Designing a minibinder against Deinococcus NrdI

The target, NrdI from Deinococcus: MQLIYDTLTGNTRRFAHKVADLTGLEAVALKEASPQEPYLLLTYTFGSGAVPDTTRAFLQVHAPLMRGVVSSGSFHWGENFGRAGEVIAGAYGVPFVMRVNKSGNLSDARAVAEWVRAQ

The starting binder, 74 residues long: SIADAEILARDTLVLGDVIIYATAFRAPDGKVYAHLEARSREGQVLERGVIPIDPAADPAESQRDIVRDIVGDD

Structure prediction before any mutation:
């Protein structure tokens, strides 16, 4: 399984690397990825929580191998916190694994790593 | 709209290839917000968002704290 991340300000990249360190998996930026195996998507939320354009374009081609989604965001977005991940999970019928505030903490990364290991 | 608003503060934060423009403003009803706009270095708007600010707090300090908290990493 791979970790594929999309990031605006770096939070999602940093969280993806925390998970990679715990699991030994490769973390790849979405704009550089061409997945040939199942992957966990890590994306971000900003403002209204719309799915980022880059994430949406990627999923038009690569959704069949996606096994779950994590969304980084900020508590400042209120009800829109992590909404991009919720929208993706609903649209593609995959688990919405976790909402993560900013780059997350070790407890967040451990919880995602446990989910990855159970797949 | 921001056209009907009092501008209280502006700030800019550069994050590699992304630039965050922040504007703290008071709406006509007296509520205070931070408008955030993320742009590429080429000027393309990537994301926009609006966040409420405590109207009793210093608007420049509040928007700076919000921006740093949203972009993460101390």
């Amino acid at each position: 399984m791979q970790l594929i991340y999309d990031t605006l300000t770096g939070n999602t990249r940093r969280f993806a690397h925390k998970v990679a360190d715990l699991t030994g998996l490769e973390a790849v930026a979405l704009k550089e990825a061409s997945p040939q195996e199942p992957y966990l998507l890590l994306t971000y939320t900003f403002g209204s929580g719309a799915v980022p354009d880059t994430t949406r374009a990627f999923l038009q081609v690569h959704a069949p191998l996606m096994r779950g989604v994590v969304s980084s965001g900020s508590f400042h977005w209120g009800e829109n916190f992590g909404r991009a991940g919720e929208v993706i999970a609903g649209a593609y019928g995959v688990p919405f694994v976790m909402r993560v505030n900013k780059s997350g903490n070790l407890s967040d990364a451990r919880a995602v790593a446990e989910w990855v290991r159970a797949q | 709209s921001i056209a009907d608003a009092e501008i209280l503060a502006r700030d800019t934060l550069v994050l590699g290839d992304v630039i965050i423009y922040a504007t703290a403003f008071r709406a006509p009803d007296g509520k205070v917000y931070a408008h955030l706009e993320a742009r590429s270095r080429e000027g393309q708007v990537l994301e926009r968002g609006v966040i409420p600010i405590d109207p009793a707090a210093d608007p420049a300090e509040s928007q700076r704290d919000i921006v740093r908290d949203i972009v993460g990493d101390d």

The site combines exposed hydrophobic side chains with polar neighbours. At the start, binder Val18, Ala38 and Leu46 gather around target Leu8, while binder Leu15 and Val71 meet target Thr9. Binder Leu36 rests against target Phe46, and binder Glu47 lies along target Leu8, Tyr44 and Phe46. Binder Ile51 and Ile70 cover the target's helical His76 and Trp77. Among the polar links, binder Asp69 forms a hydrogen bond with target His76 and a salt bridge with target Lys102, and binder Asp73 hydrogen-bonds to target Ser103.

All structures and outcomes here are computed rather than measured, with binding judged from the modelled interfaces. Each design makes replacements in the baseline, the best binder up to that point, and is compared with it.

1. Does Glu47→Leu + Ile70→Phe make this a better binder? No, it is predicted to make a far worse one, with no reliable placement on the target. In the baseline, Glu47 contacts target Leu8, Tyr44 and Phe46, while Ile70 sits against target His76 and Trp77 and bonds through its backbone to target Asn11. Removing the loop's charge or crowding the helix contact with a ring could each be responsible. Neither replacement is kept.

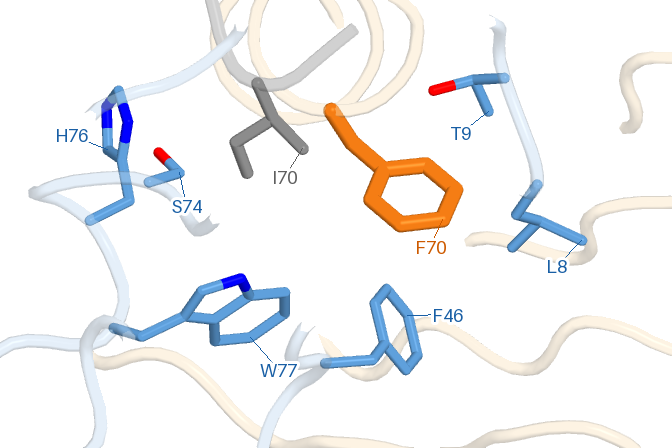
Ile70→Phe is shown with the old side chain in gray, the new one in orange, and target residues, including Ser74, His76 and Trp77, in blue. In every panel, a dashed line is a polar contact in that particular model; a bond that most other predictions lack is treated as absent in the text.

2. With Asp74→Asn, is binding tightened or loosened? Seemingly neither, according to the prediction. The binder's terminal aspartate has no lasting contact, and the neutral amide only grazes target Thr9 and Arg14, apparently too lightly to matter. The baseline stays.

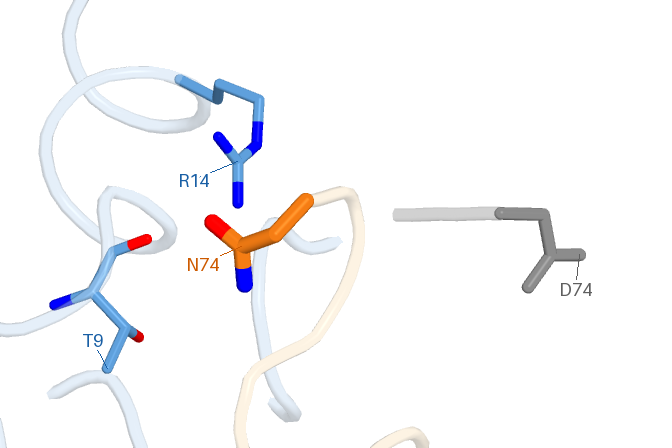
Asp74→Asn appears near target Thr9 and Arg14, with the old binder laid onto the new pose.

3. Is the Ala38→Pro variant going to bind the target worse? No, it is expected to bind better. Alanine, in the binder's third strand, reaches only target Leu8, whereas proline also reaches target Phe46. Its compact ring plausibly fills space between these hydrophobic side chains, outweighing the loss of packing between binder Asp69 and target Lys102. This becomes the baseline.

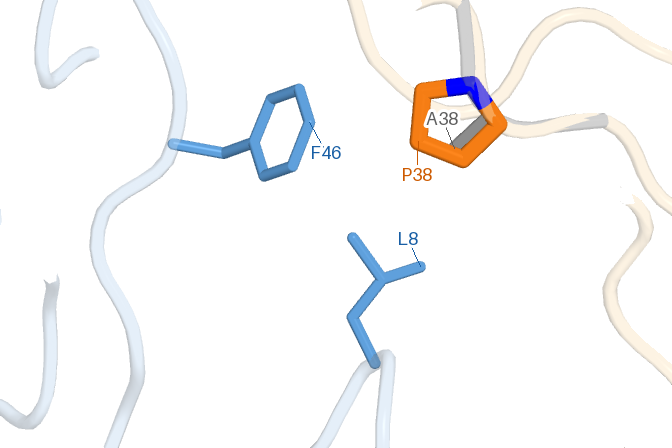
Ala38→Pro is drawn with target Leu8 and Phe46.

4. Does Phe25→Tyr + Gln63→Met + Asp74→Asn hurt binding? No, it is predicted to help. Binder Asp74 brushes target Arg14 in this baseline, and Asn74 forms a hydrogen bond with it. Binder positions 25, in the second strand, and 63, in the helix, have no steady contact before or after. The new bond may contribute, but Asn74 alone makes no difference in design 2, so the credit cannot be assigned. All three replacements carry forward.

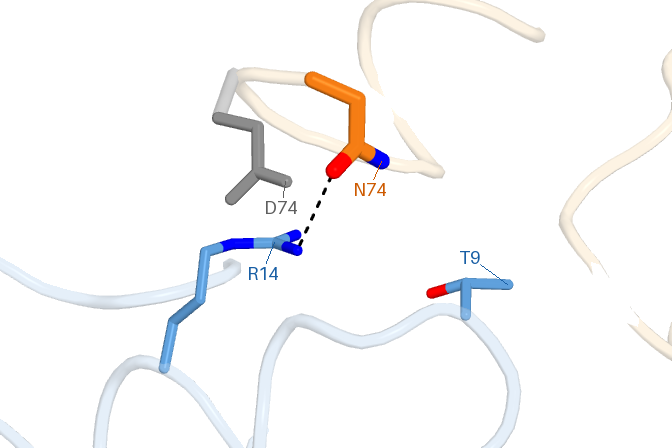
Asp74→Asn is shown beside target Thr9 and Arg14.

5. Would the Ser40→Asp variant outcompete the baseline for the target? Plausibly not; the models look evenly matched. Neither side chain at this third-strand position engages the target. A salt bridge from binder Asp73 to target Arg14 disappears at no evident cost. Ser40 stays.

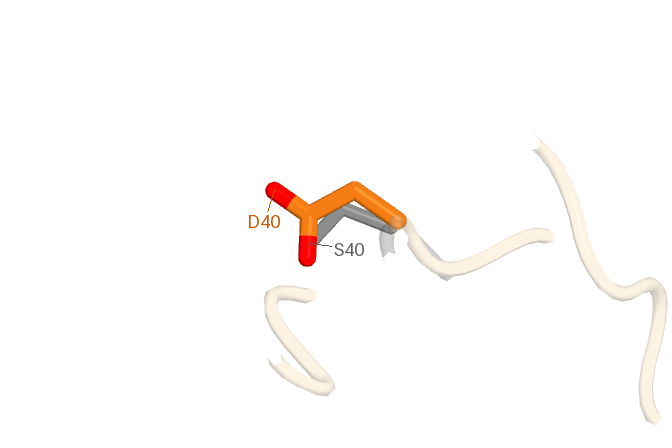
Ser40→Asp is shown with no target residue close enough to draw.

6. Does Gly72→Asp make this a better binder? No, a worse one in the prediction. Both loop residues only skim target Asn11 and Lys102. Elsewhere, binder Asp69 gains a backbone hydrogen bond to target Lys102 and binder Asn74 bonds to the backbone of target Gly104, but Asp69 stops packing against target His76. Glycine's flexibility may let the end of the helix settle better, and it is retained.

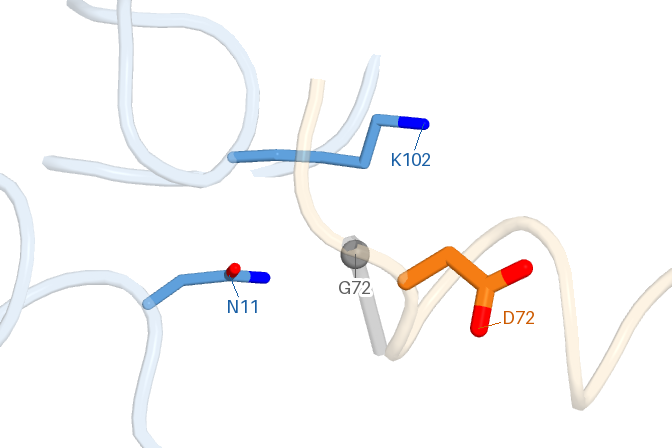
Gly72→Asp is drawn near target Asn11 and Lys102.

7. With Leu36→Val + Pro38→Val + Ile66→Lys, is binding tightened or loosened? Loosened, by the look of the model. Each position keeps its partners: 36 meets target Phe46, 38 meets target Leu8 and Phe46, and 66 meets target His76. Binder Val71 shifts its backbone bond from target Arg14 to Thr9, and binder Asp69 regains packing with target Lys102. These contacts do not explain the decline, though the valines may fit less snugly or lysine's charge may suit the histidine poorly. The baseline stands.

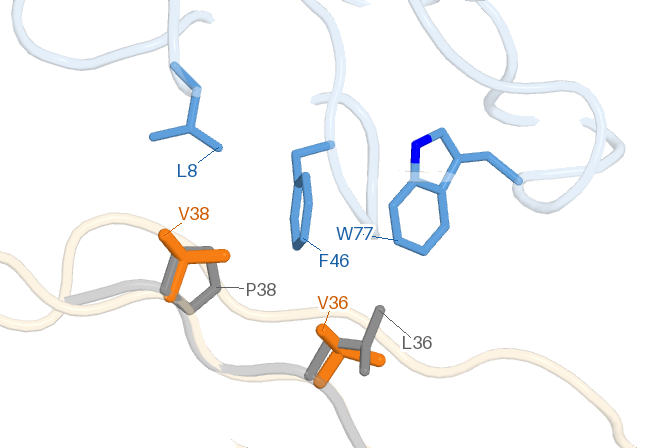
Pro38→Val + Leu36→Val appears with target Leu8, Phe46 and Trp77.

8. Is the Arg48→Lys + Val71→Ala variant going to bind worse? Yes, its predicted binding is worse. Binder loop position 48 stays in faint contact with target Phe46 and Gly47 but no longer brushes target Ser48. In the helix, Ala71 keeps valine's backbone bond to target Arg14 but loses its packing against target Thr9. That loss may matter, although this design cannot separate the two replacements. Both are dropped.

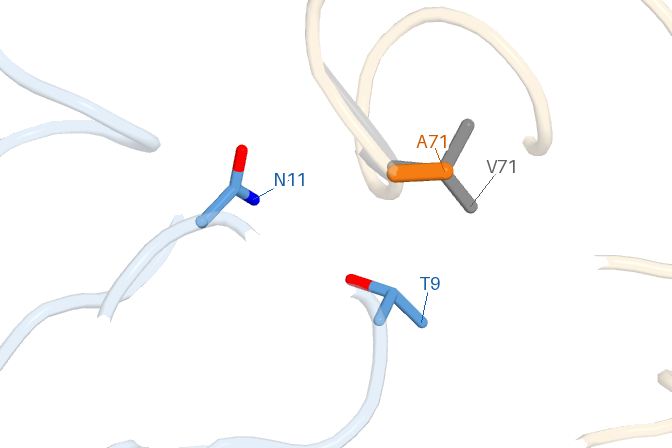
Val71→Ala is shown beside target Thr9 and Asn11.

9. Does Leu15→Val + Ile51→Val + Val71→Ala hurt binding? No, it helps in the model. The smaller strand residues keep their partners, Val15 against target Thr9 and Val51 against target His76 and Trp77. This time Ala71 stays against target Thr9, and its backbone bond moves there from target Arg14. Binder Glu47 gains a hydrogen bond to target Tyr44, and binder Asp69 packs against target Lys102. Trimming several side chains together may let the binder sit closer, which could explain the contrast with design 8. This is the new baseline.

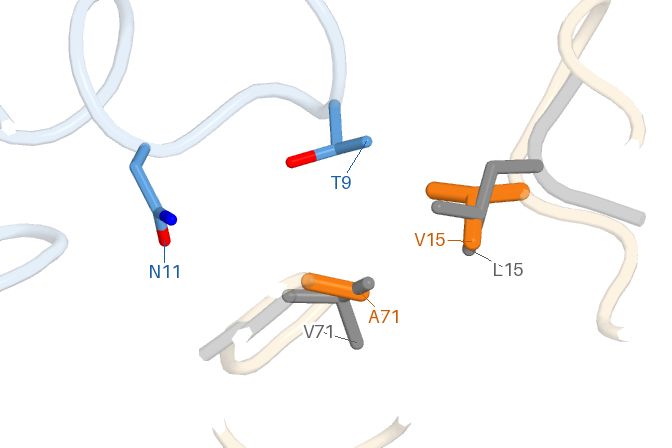
Val71→Ala + Leu15→Val is drawn with target Thr9 and Asn11.

10. Would the Pro38→Phe + Glu47→Met + Arg48→Phe variant outcompete the baseline? No, it is predicted to lose by a wide margin, and no dependable complex emerges. In the baseline, Pro38 fits against target Leu8 and Phe46, Glu47 bonds to target Tyr44, and Arg48 skims target Phe46 and Gly47. Two added rings may overcrowd this patch, and methionine is a poor substitute for a carboxylate as a hydrogen-bond acceptor. None is kept.

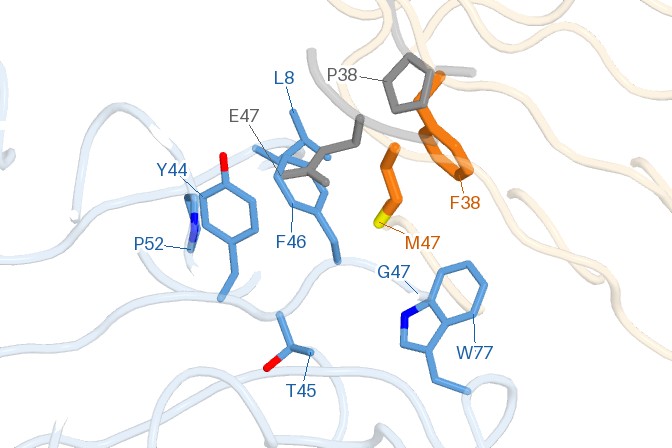
Glu47→Met + Pro38→Phe appears among target residues including Leu8, Tyr44, Phe46 and Trp77.

11. Does Ala3→Glu + Asp73→Val make this a better binder? Yes, the prediction says it does. Binder loop position 3 has no steady contact in either form, and Val73 gives up aspartate's hydrogen bond to target Ser103 without finding another partner. The contacts do not account for the gain, but they suggest that this bond is dispensable. Both replacements join the baseline.

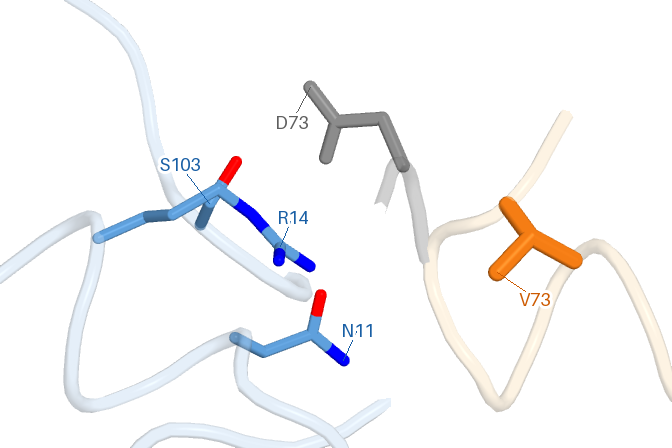
Asp73→Val is shown with target Asn11, Arg14 and Ser103.

12. With Leu36→Phe + Glu47→Tyr, is binding tightened or loosened? Greatly loosened, judging by a prediction that cannot place the binder with confidence. Binder Leu36 and Glu47 both lie against target Phe46 in the baseline, and Glu47 also bonds to target Tyr44. An aromatic patch need not have room for more rings, and these may disrupt both the fit and the bond. The baseline is unchanged.

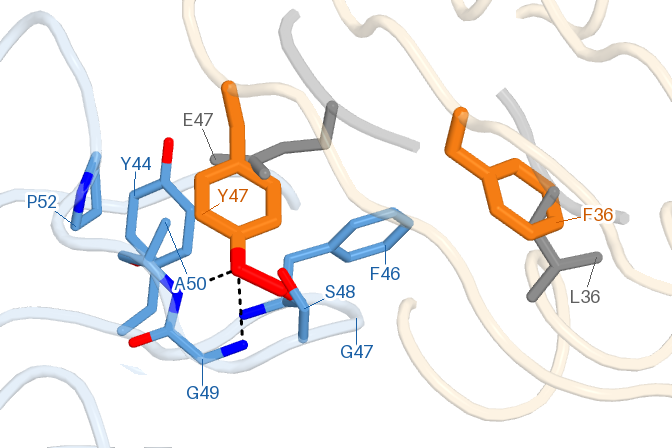
Glu47→Tyr + Leu36→Phe is drawn with target residues including Tyr44, Phe46 and Pro52.

13. Is the Leu46→Val + Gly49→Leu variant going to bind worse? Yes, far worse as modelled, with no trustworthy bound arrangement. In the baseline, binder Leu46 reaches from a loop to target Leu8, while binder Gly49, in the fourth strand, lightly touches target Phe46, Gly47 and Trp77. Valine may fall short of its partner, or leucine may intrude where glycine leaves clearance. Neither carries forward.

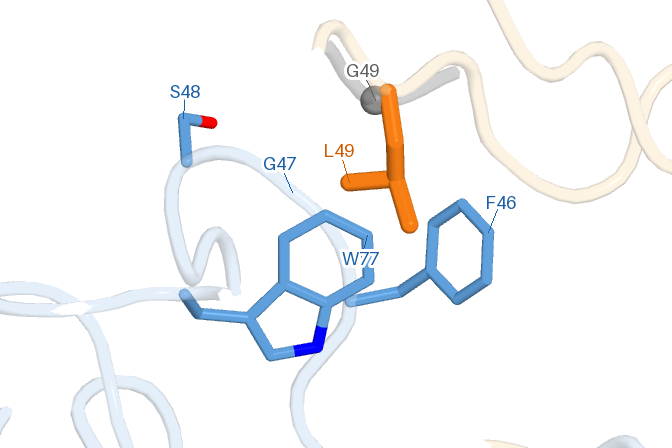
Gly49→Leu appears near target Phe46, Gly47, Ser48 and Trp77, with the variant laid onto the earlier design's pose.

14. Does Val15→Ser + Pro38→Met hurt binding? Yes, it badly hurts predicted binding and leaves the binder's position uncertain. Serine removes the nonpolar surface that Val15 offers target Thr9. Methionine puts a long, flexible chain where Pro38 nestles against target Leu8 and Phe46. Either could undo the fit, and both are discarded.

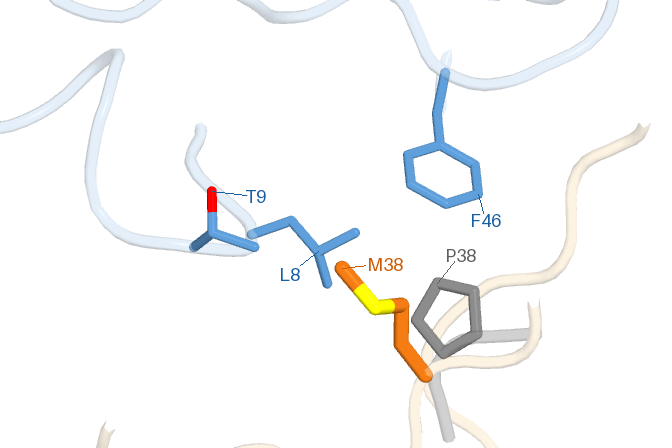
Pro38→Met is shown with target Leu8, Thr9 and Phe46.

15. Would the Arg48→Lys variant outcompete the baseline? Plausibly not; their predicted binding is about equal. Both side chains are positively charged and only graze target Phe46 and Gly47. This hints that the loss in design 8 comes from Ala71 in that earlier setting, though the baselines differ. Arg48 stays.

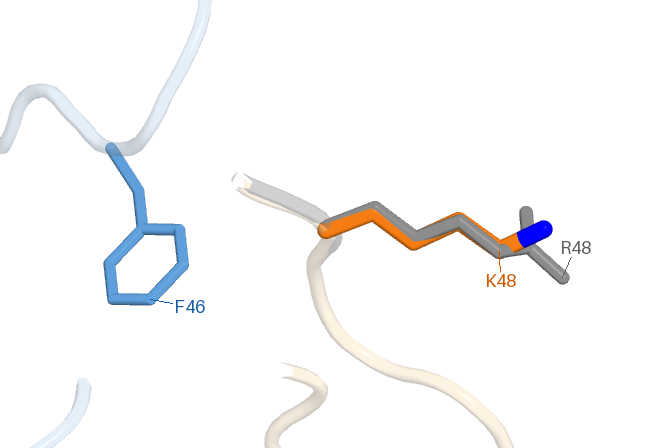
Arg48→Lys is drawn beside target Phe46.

16. Does Ala71→Val make this a better binder? No, it is computed to make a worse one. Both residues pack against target Thr9 and bond to it through the backbone. With valine, binder Glu47 even gains contact with target Leu8, and binder Ile70 with target Ser74, so lost contacts are not the explanation. Alanine may allow a better fit once binder positions 15 and 51 are also smaller, and it remains.

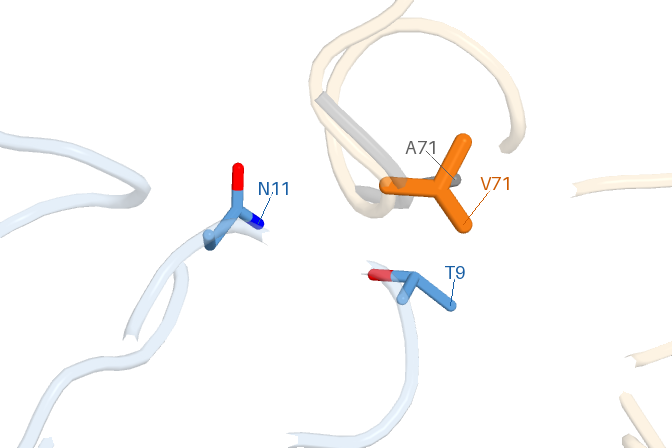
Ala71→Val appears with target Thr9 and Asn11.

17. With Glu47→Val + Gly49→Val, is binding tightened or loosened? Sharply loosened, by the look of the prediction, which yields no convincing complex. Val47 cannot supply glutamate's side-chain bond to target Tyr44, and Val49 adds branched bulk where glycine just clears target Phe46, Gly47 and Trp77. Either could be the cause, and the baseline stays.

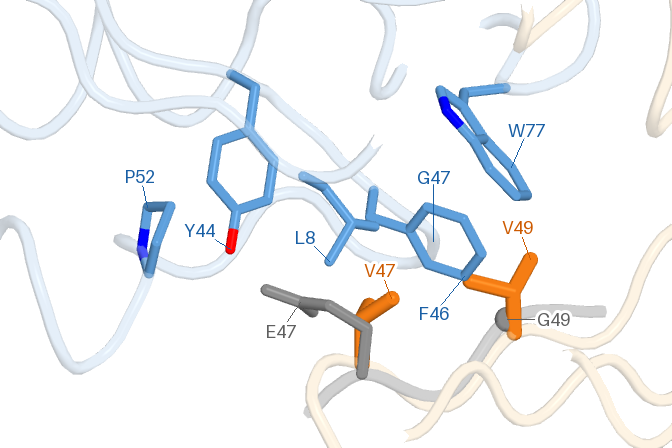
Glu47→Val + Gly49→Val is shown near target residues including Tyr44, Phe46 and Trp77, with the variant laid onto the earlier design's pose.

The best binder overall is design 11, which has a confidently modelled interface and is predicted to bind far better than the start. It carries Ala3→Glu + Leu15→Val + Phe25→Tyr + Ala38→Pro + Ile51→Val + Gln63→Met + Val71→Ala + Asp73→Val + Asp74→Asn.

Its sequence is: SIEDAEILARDTLVVGDVIIYATAYRAPDGKVYAHLEPRSREGQVLERGVVPIDPAADPAESMRDIVRDIAGVN

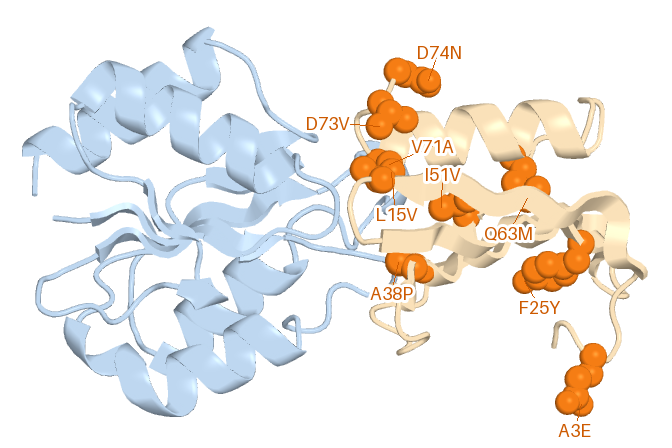
The whole final complex shows the target in pale blue and the binder in pale orange, with side chains that differ from the start as orange spheres.

Against this target, the predictions favor compact aliphatic surfaces. Binder Val18, Leu36, Pro38 and Leu46 cover target Leu8 and Phe46, with proline's advantage over alanine shown by a single replacement. Binder Val51 and Ile70 meet target His76 and Trp77, and binder Ile66 adds contact with that histidine. At target Thr9, the predictions favor small nonpolar residues, binder Val15 and Ala71, although alanine's advantage appears to depend on the surrounding sequence.

The favored design also holds two acidic side chains at the interface: binder Glu47 for target Tyr44, and binder Asp69 for target His76 and Lys102. The backbones of binder Ile70 and Ala71 bond to target Asn11 and Thr9, respectively, and glycine remains at binder positions 49 and 72.

The predictions disfavor aspartate at binder position 72. They are poorest for designs that replace Glu47, give position 49 a side chain, or put bulky residues at 36, 38 or 70. Those replacements always come with others, so each is a warning rather than an isolated cause.